Designing a nanobody against NADH-flavin reductase

The nanobody covers a surface of helices and loops on NADH-flavin reductase from Corynebacterium callunae, where aromatic and aliphatic side chains lie among polar groups. All structures and binding effects here come from computation rather than measurement.

Target sequence: MAVVRDGAKARDLFGEDAVIIEKDALELASTDLAGLEVVVNAFSTSPDTAEKHIELSRNLVAAASANTRLVFILGAGSLTNPETGRPFVEVLRELPDAAAWINIPEQQFKQLEYLRTVDDVQWVGVSPQAQYPAEGPATTPQLGTDSLLLAADGQSHTTAGTMAIAIVDEIENPQHRNTRFTVSDA

Starting nanobody: QVQLVESGGGLVQPGGSLRLSCAASGIFLGAFYFGWYRQAPGKQRELVARSASPSLLTYADSVKGRFTISRDNDKSTVYLQMNSLKPEDTAVYYCNIGLKGSGGWYYFSSWGQGTQVTVSS

The predicted pose of the binder on its target:
Amino acid sequence: MAVVRDGAKARDLFGEDAVIIEKDALELASTDLAGLEVVVNAFSTSPDTAEKHIELSRNLVAAASANTRLVFILGAGSLTNPETGRPFVEVLRELPDAAAWINIPEQQFKQLEYLRTVDDVQWVGVSPQAQYPAEGPATTPQLGTDSLLLAADGQSHTTAGTMAIAIVDEIENPQHRNTRFTVSDA
Amino acid sequence: QVQLVESGGGLVQPGGSLRLSCAASGIFLGAFYFGWYRQAPGKQRELVARSASPSLLTYADSVKGRFTISRDNDKSTVYLQMNSLKPEDTAVYYCNIGLKGSGGWYYFSSWGQGTQVTVSS
Repeated sequence: MAVVRDGAKARDLFGEDAVIIEKDALELASTDLAGLEVVVNAFSTSPDTAEKHIELSRNLVAAASANTRLVFILGAGSLTNPETGRPFVEVLRELPDAAAWINIPEQQFKQLEYLRTVDDVQWVGVSPQAQYPAEGPATTPQLGTDSLLLAADGQSHTTAGTMAIAIVDEIENPQHRNTRFTVSDA
Repeated sequence: QVQLVESGGGLVQPGGSLRLSCAASGIFLGAFYFGWYRQAPGKQRELVARSASPSLLTYADSVKGRFTISRDNDKSTVYLQMNSLKPEDTAVYYCNIGLKGSGGWYYFSSWGQGTQVTVSS
């Protein structure tokens, strides 16, 4: 398994067994991915650089071999709000000061839309729930498809630890192909 | 447009109780952390209570043991139960919601219009 992102955070999530590719993801080539069975995209951006989500996804798709499976950690903005039947990003747009940060969930939604057009490379997308804390206990992942969920405490969250468990479970026992699923804490 | 509507304020004697409510329909309340702030005349707005999760509750020292924050997701409403009220609790109380850490580094908050609490003998 190789992880594309900030190296220190990947070791915190996946332990010392993760192979970290700390190259500029926009410069990745097929030789950088050669022999890898699974590549996890855990890239994050600022609001000003959020268009890189789509660009990186195109580069990974272009660089992946037929035997490589791509895993994308996505955002929650593309999840359906069960109260309205509409994407959660519609609520986010209506909040004060949204202009300062809304580009991130918008571009991650467009990233998912792009990935849905990809049928010649194996991929899976994983969205956290609305809150995605780096700290907190890892729990047994609760899987969903396209909707916001509530954990047992009545809140919508996925810790980084729970996300890591869900990703490892999917890698070891694939249940999703060329689609997005979501993960909630228990 | 998201709107927060506070209610439940009023005039109460010292030692009394009030329960404040904050309604926030259509947002999927469970996605947000929420809190209560207050502002007394001539003072800065200050945190009273915040819930980022059931295990991450923050109370101002001046209200610990007297105030309790809670939510009802089905009614899209957050509450502040205020017991053993003191004259220094007199303020306009505001509810606030926010989101942290989904897909990146961003914060936001939204404020209600406030509800007056007056504690006097």

Numbering runs sequentially along each chain, without an antibody scheme. At the start, the nanobody's CDR1 loop lies against target Phe88, Leu95 and Leu150, CDR2 lies near target Asp153, and CDR3 reaches target Trp101. Every change is to the nanobody, and each round is compared with the baseline, the best design so far.

Round 1. What happens with Ser53 to Gly in CDR2, plus Gly101 to Asp and Gly103 to His in CDR3?

Prediction: Binding is predicted to improve, and this becomes the baseline. Ser53 only grazes the target, whereas the Gly53 backbone hydrogen-bonds to target Gln131. His103 rests against target Ser44, where glycine offers no side chain. Asp101 finds no lasting partner. The glycine and histidine are plausible contributors, though neither is tested alone.

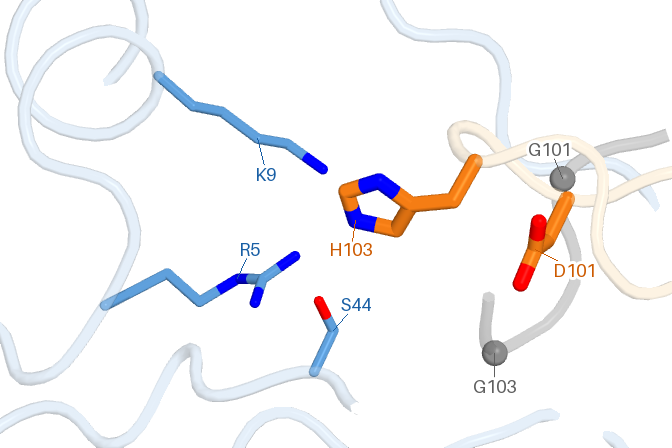
Gly103 to His and Gly101 to Asp near target Arg5, Lys9 and Ser44, with old side chains gray, new ones orange and target residues blue. The close-ups each come from a single predicted structure, whose polar contacts are dashed; the discussion ignores those that don't recur across predictions.

Round 2. How does the design respond to Phe28 to Ser in CDR1, with Ser51 to Gln and Ser55 to Asn in CDR2?

Prediction: Predicted affinity falls. Phe28 lies against target Pro82, Glu83, Leu148 and Leu150. Serine hydrogen-bonds to target Asn81 and Glu83 but gives up that largely nonpolar contact, probably a poor trade. Gln51 loses the bond Ser51 makes to target Gln155, and Asn55 hardly reaches the target.

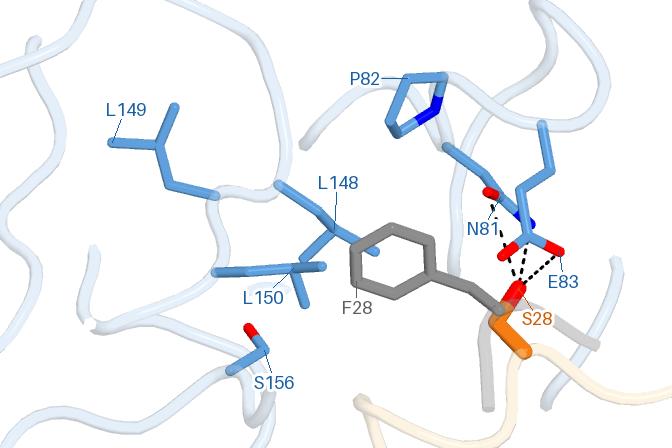
Phe28 to Ser beside target Asn81, Pro82, Glu83, Leu148 and Leu150.

Round 3. What follows from Ile27 to Trp and Phe32 to Tyr in CDR1, with Tyr107 to Phe and Phe108 to Ile in CDR3?

Prediction: The set is predicted to be highly deleterious. In the baseline, Ile27 touches target Val91, Phe32 meets target Phe88 and Leu95, and Phe108 meets target Leu95 and Pro96. Reshaping these side chains may spoil a close hydrophobic fit, but the variant cannot be placed reliably, so the cause is uncertain.

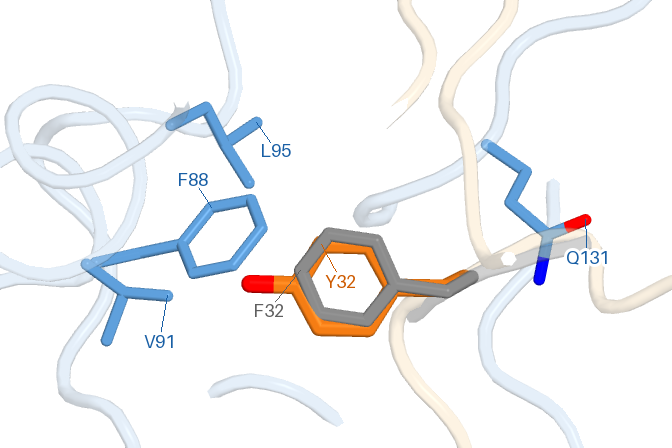
Phe32 to Tyr with target Phe88, Val91, Leu95 and Gln131.

Round 4. What about Phe28 to Asp and Leu29 to Met in CDR1, Gly53 to Ser in CDR2, and Ser110 to Asn in CDR3?

Prediction: These changes are predicted to impair binding greatly. Asp28 exchanges the ring's contacts for a hydrogen bond to target Asn81, putting a charge where a nonpolar group sat. Ser53 lacks the glycine's bond to target Gln131, Met29 and Asn110 contribute little, and the nanobody shifts.

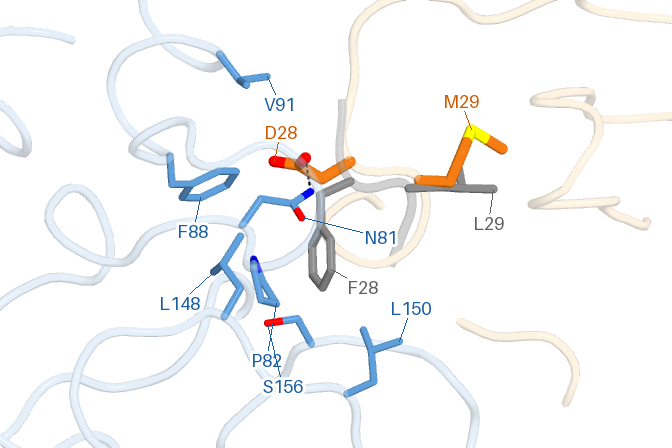
Phe28 to Asp and Leu29 to Met near target Asn81, Pro82, Phe88 and Leu150.

Round 5. What is the effect of Phe28 to Asn in CDR1 and Phe108 to Gly in CDR3?

Prediction: The pair is computed to be strongly unfavorable. Asn28 bonds to target Glu83 but leaves target Leu148 and Leu150, while Gly108 has nothing to set against target Leu95 and Pro96. Removing both rings probably leaves too little hydrophobic surface buried.

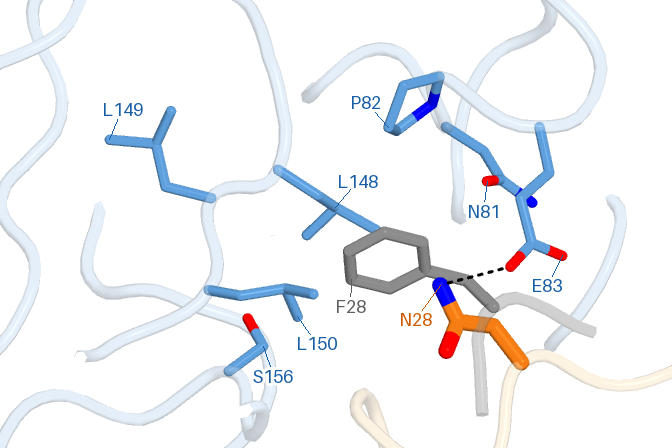
Phe28 to Asn beside target Pro82, Glu83, Leu148 and Leu150.

Round 6. How do Ala31 to Phe in CDR1 and Trp105 to Gly in CDR3 fare?

Prediction: Predicted affinity rises, giving a new baseline. Ala31 touches target Phe88 and bonds through its backbone to target Gln131. Phe31 drops that bond but spreads across target Asn81, Phe88, Ala130, Leu148 and Ser156, apparently filling available space. Gly105 gives up the tryptophan's contacts with target Ser46, Pro47 and Ile104. The nanobody also repositions, so the new ring cannot take sole credit.

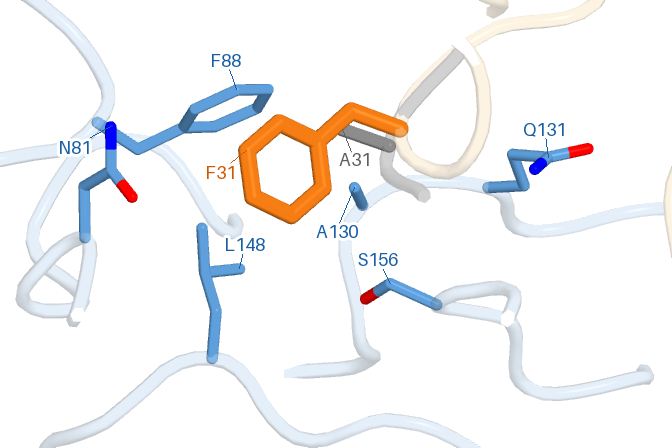
Ala31 to Phe among target Asn81, Phe88, Ala130, Leu148 and Ser156.

Round 7. What comes of Phe32 to Gln in CDR1, Leu56 to His in CDR2, and Gly104 to Glu and Tyr106 to Phe in CDR3?

Prediction: Together they are predicted to be very harmful. No dependable binding arrangement emerges. Baseline Phe32 sits against target Phe88, Leu92 and Leu95, a greasy patch that likely suits glutamine poorly. Leu56, beside target Pro133, and Tyr106, against target Pro47, Trp101 and Ile104, could also matter.

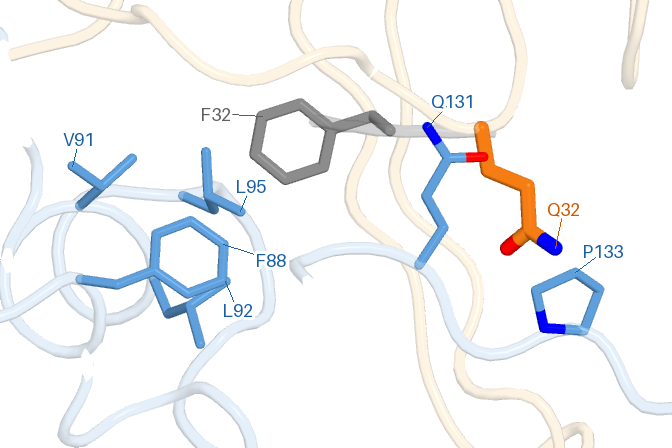
Phe32 to Gln with target Phe88, Val91, Leu92 and Leu95.

Round 8. What if the changes are Phe31 to Ile and Phe32 to Gln, both in CDR1?

Prediction: Predicted affinity falls sharply. Again the model cannot settle on a placement. Both baseline rings lean on target Phe88, and a smaller branched side chain beside a polar one presumably cannot cover the same surface.

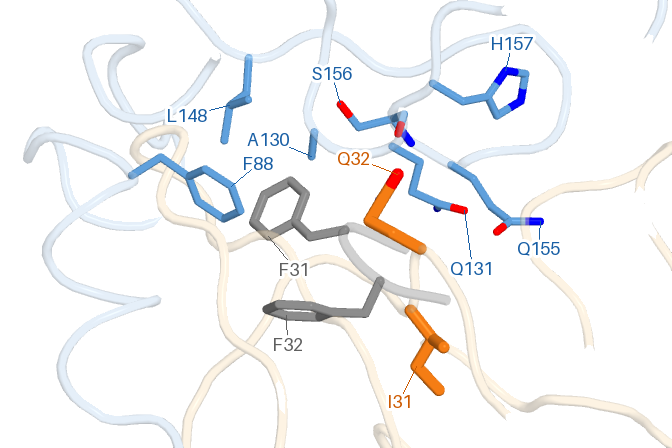
Phe31 to Ile and Phe32 to Gln, overlaid on the baseline pose, near target Phe88, Ala130 and Leu148.

Round 9. What do Gly30 to Tyr in CDR1 and His103 to Phe in CDR3 do?

Prediction: They are predicted to impair binding. His103 hydrogen-bonds to the backbone of target Ala42, Phe43 and Ile73. Phenylalanine occupies much the same site, but its ring cannot make those bonds. Tyr30 gains target Glu83 and Leu150, while its own backbone bond to target Gln131 and Phe28's contact with Leu150 disappear, hinting at competition for space.

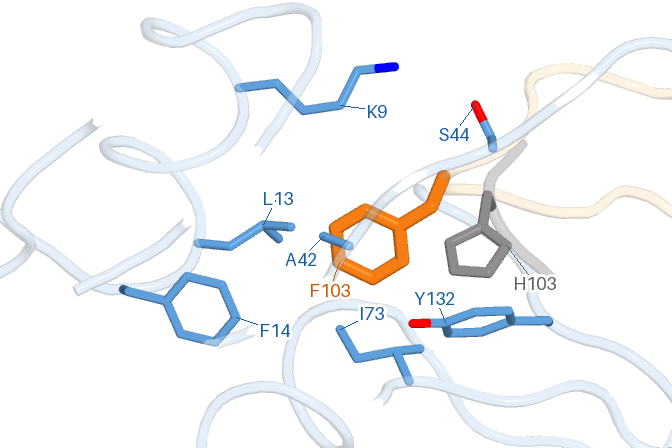
His103 to Phe among target Leu13, Ala42, Ser44, Ile73 and Tyr132.

Round 10. How does CDR3 take His103 to Lys, Tyr106 to Met and Ser109 to Thr?

Prediction: The combination is computed to be unfavorable. The nanobody moves, and none of the new residues holds a stable contact. The histidine's hydrogen bonds go, as does the tyrosine's hold on target Pro47, Trp101 and Ile104. Flexible chains seem poor substitutes for these rings.

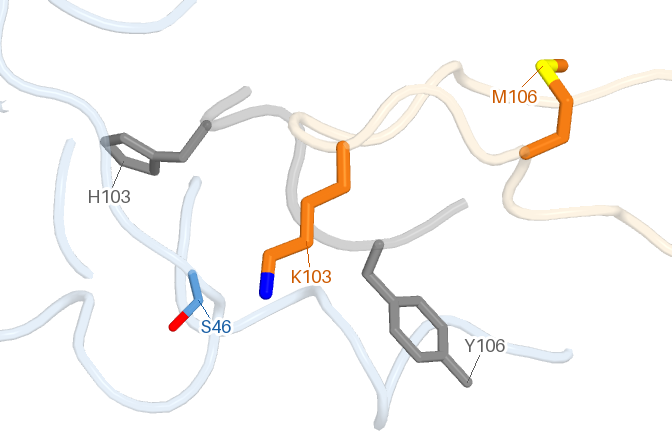
His103 to Lys and Tyr106 to Met near target Ser46, with the old nanobody overlaid on the new pose.

Round 11. What results from Ala52 to Ser, Gly53 to Ser and Leu56 to Arg in CDR2, with Asp101 to Asn in CDR3?

Prediction: Predicted affinity drops. Leu56 rests on target Pro133, Glu135 and Gly136, whereas arginine finds no firm partner, a possible cause. Ser53 does bond to target Gln131 here and also touches target His157, so its contacts do not explain the decline. Positions 52 and 101 remain peripheral.

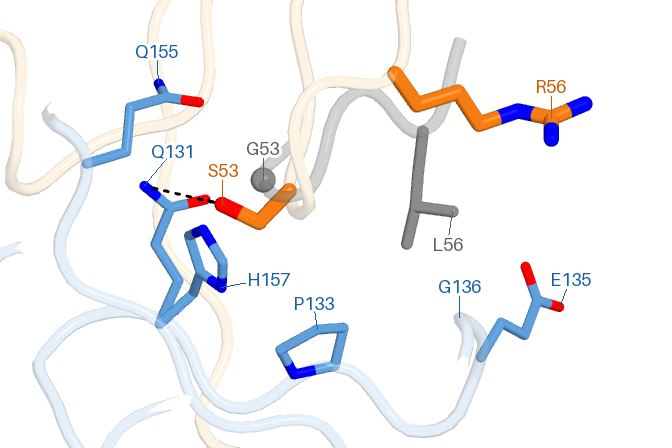
Gly53 to Ser and Leu56 to Arg near target Gln131, Pro133, Glu135 and His157.

Round 12. What happens with Phe28 to Leu and Tyr33 to Pro in CDR1, plus Asp101 to Glu and Phe108 to His in CDR3?

Prediction: The changes are predicted to be severely deleterious. Leu28 touches target Glu83 instead of Leu150. Of Phe108's target partners, Trp101, Ile104 and Pro105, histidine keeps only Trp101, and Glu101 picks up Pro105. Pro33 still meets target Gln131 but may constrain the loop that carries Phe31 and Phe32.

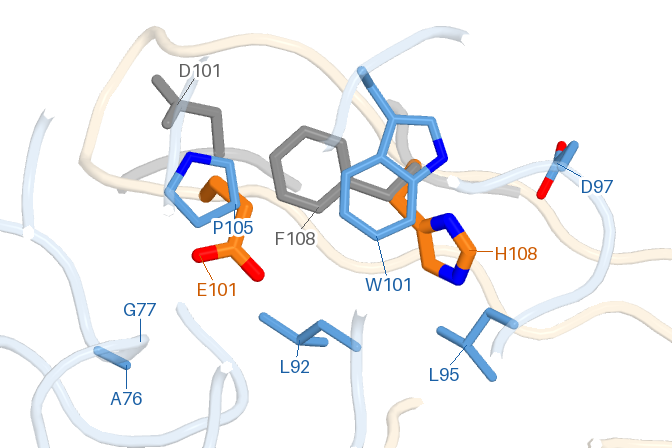
Asp101 to Glu and Phe108 to His near target Leu95, Trp101 and Pro105.

Round 13. What is the result of Gly104 to Leu and Ser110 to Phe in CDR3?

Prediction: This pair is predicted to be harmful. Leu104 gains contact with target Gln108. Phe110 still touches target Pro96 but lacks the serine hydroxyl that can bond to its backbone. The nanobody shifts and framework Val2 parts from target Glu94, so the added bulk may disturb the fit elsewhere.

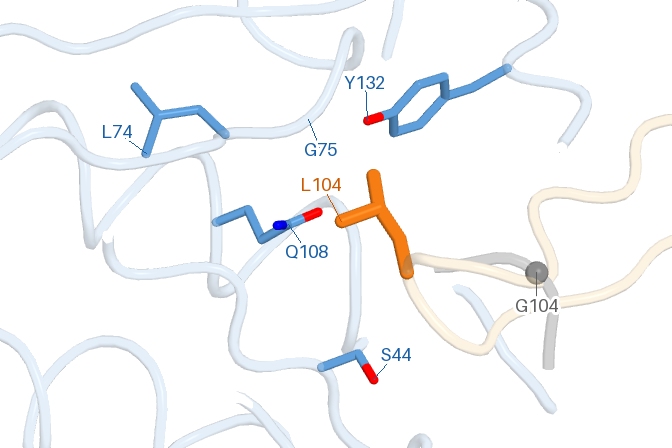
Gly104 to Leu near target Ser44, Gln108 and Tyr132, with the old nanobody overlaid on the new pose.

Round 14. What about Gly30 to Asn in CDR1, with Ser102 to Gly, Phe108 to Tyr and Ser109 to Ala in CDR3?

Prediction: The set is predicted to be beneficial and becomes the baseline. Asn30 keeps the backbone pairing with target Ser156 and, though the bond to target Gln131 goes, adds one to the backbone of target Gly154. Gly102 trades serine's bonds to target Leu74 and Gln108 for backbone pairing with target Tyr132. Tyr108 retains the phenylalanine's partners, and the Ala109 backbone bonds to target Trp101. Closer backbone matching may explain the gain, but no change is isolated.

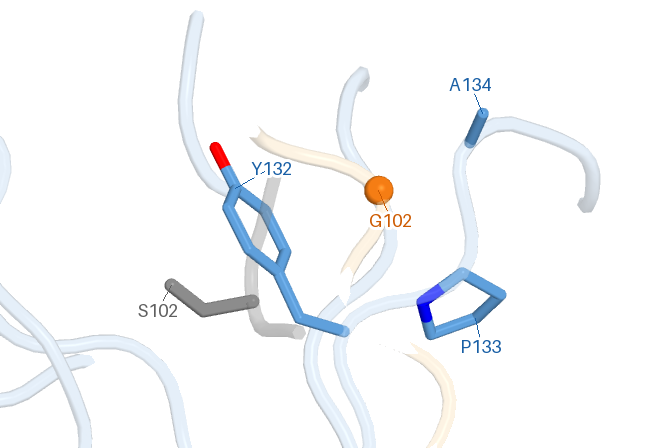
Ser102 to Gly beside target Tyr132, Pro133 and Ala134, with the old nanobody overlaid on the new pose.

Round 15. How do Asn30 to Tyr and Tyr33 to Phe in CDR1 fare with Leu99 to Arg and Gly104 to Asp in CDR3?

Prediction: Predicted affinity falls steeply. Tyr30 loses the bond to target Gly154 and again reaches target Leu150 as Phe28 leaves it. Arg99 bonds to the backbone of target Ala130 but brings a charge against target Phe88 and Leu92, probably a better setting for leucine. Phe33 adds target Pro133, and Asp104 only brushes target Arg5 and Lys9.

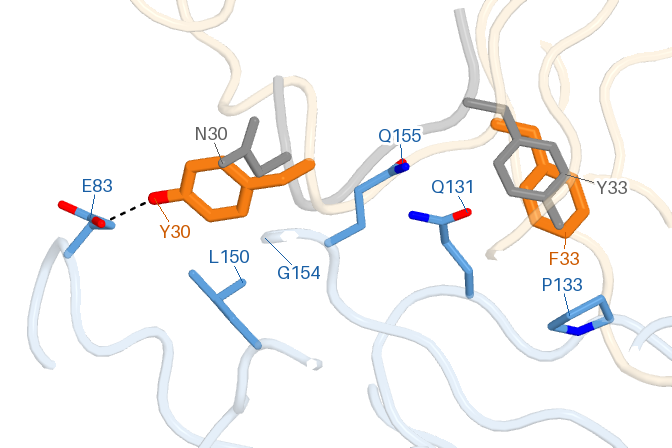
Asn30 to Tyr and Tyr33 to Phe near target Glu83, Gln131, Pro133, Leu150 and Gly154.

The best design combines the changes from rounds 1, 6 and 14. Its interface is modelled with confidence, and its predicted binding is far better than the starting nanobody's.

Final nanobody: QVQLVESGGGLVQPGGSLRLSCAASGIFLNFFYFGWYRQAPGKQRELVARSAGPSLLTYADSVKGRFTISRDNDKSTVYLQMNSLKPEDTAVYYCNIGLKDGHGGYYYASWGQGTQVTVSS

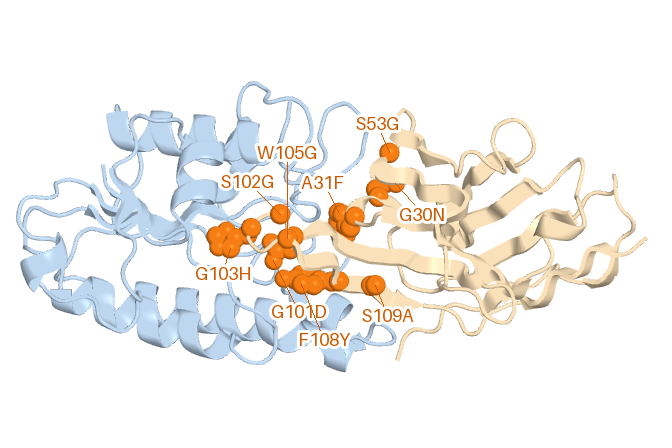
The whole final complex, with the target pale blue, the nanobody pale orange and side chains that differ from the start as orange spheres.

What does this target want from a binder? Since changes came in groups, each preference is an inference. The predictions favor hydrophobic cover for target Phe88, Leu92, Leu95, Leu148 and Leu150, supplied by nanobody Phe28, Phe31, Phe32 and Leu99. They also favor Phe or Tyr at nanobody position 108, against target Trp101, Ile104 and Pro105, and Tyr106 near target Pro47.

Around these patches, the predictions favor side chains that bond to exposed target backbone: nanobody Asn30 to Gly154, His103 to Phe43 and Ser110 to Pro96. Glycine appears to suit nanobody positions 53, 102 and 104. They disfavor replacing the CDR1 phenylalanines, putting charge against the hydrophobic patches, placing tyrosine at position 30, and exchanging His103 for a nonpolar ring or a flexible chain.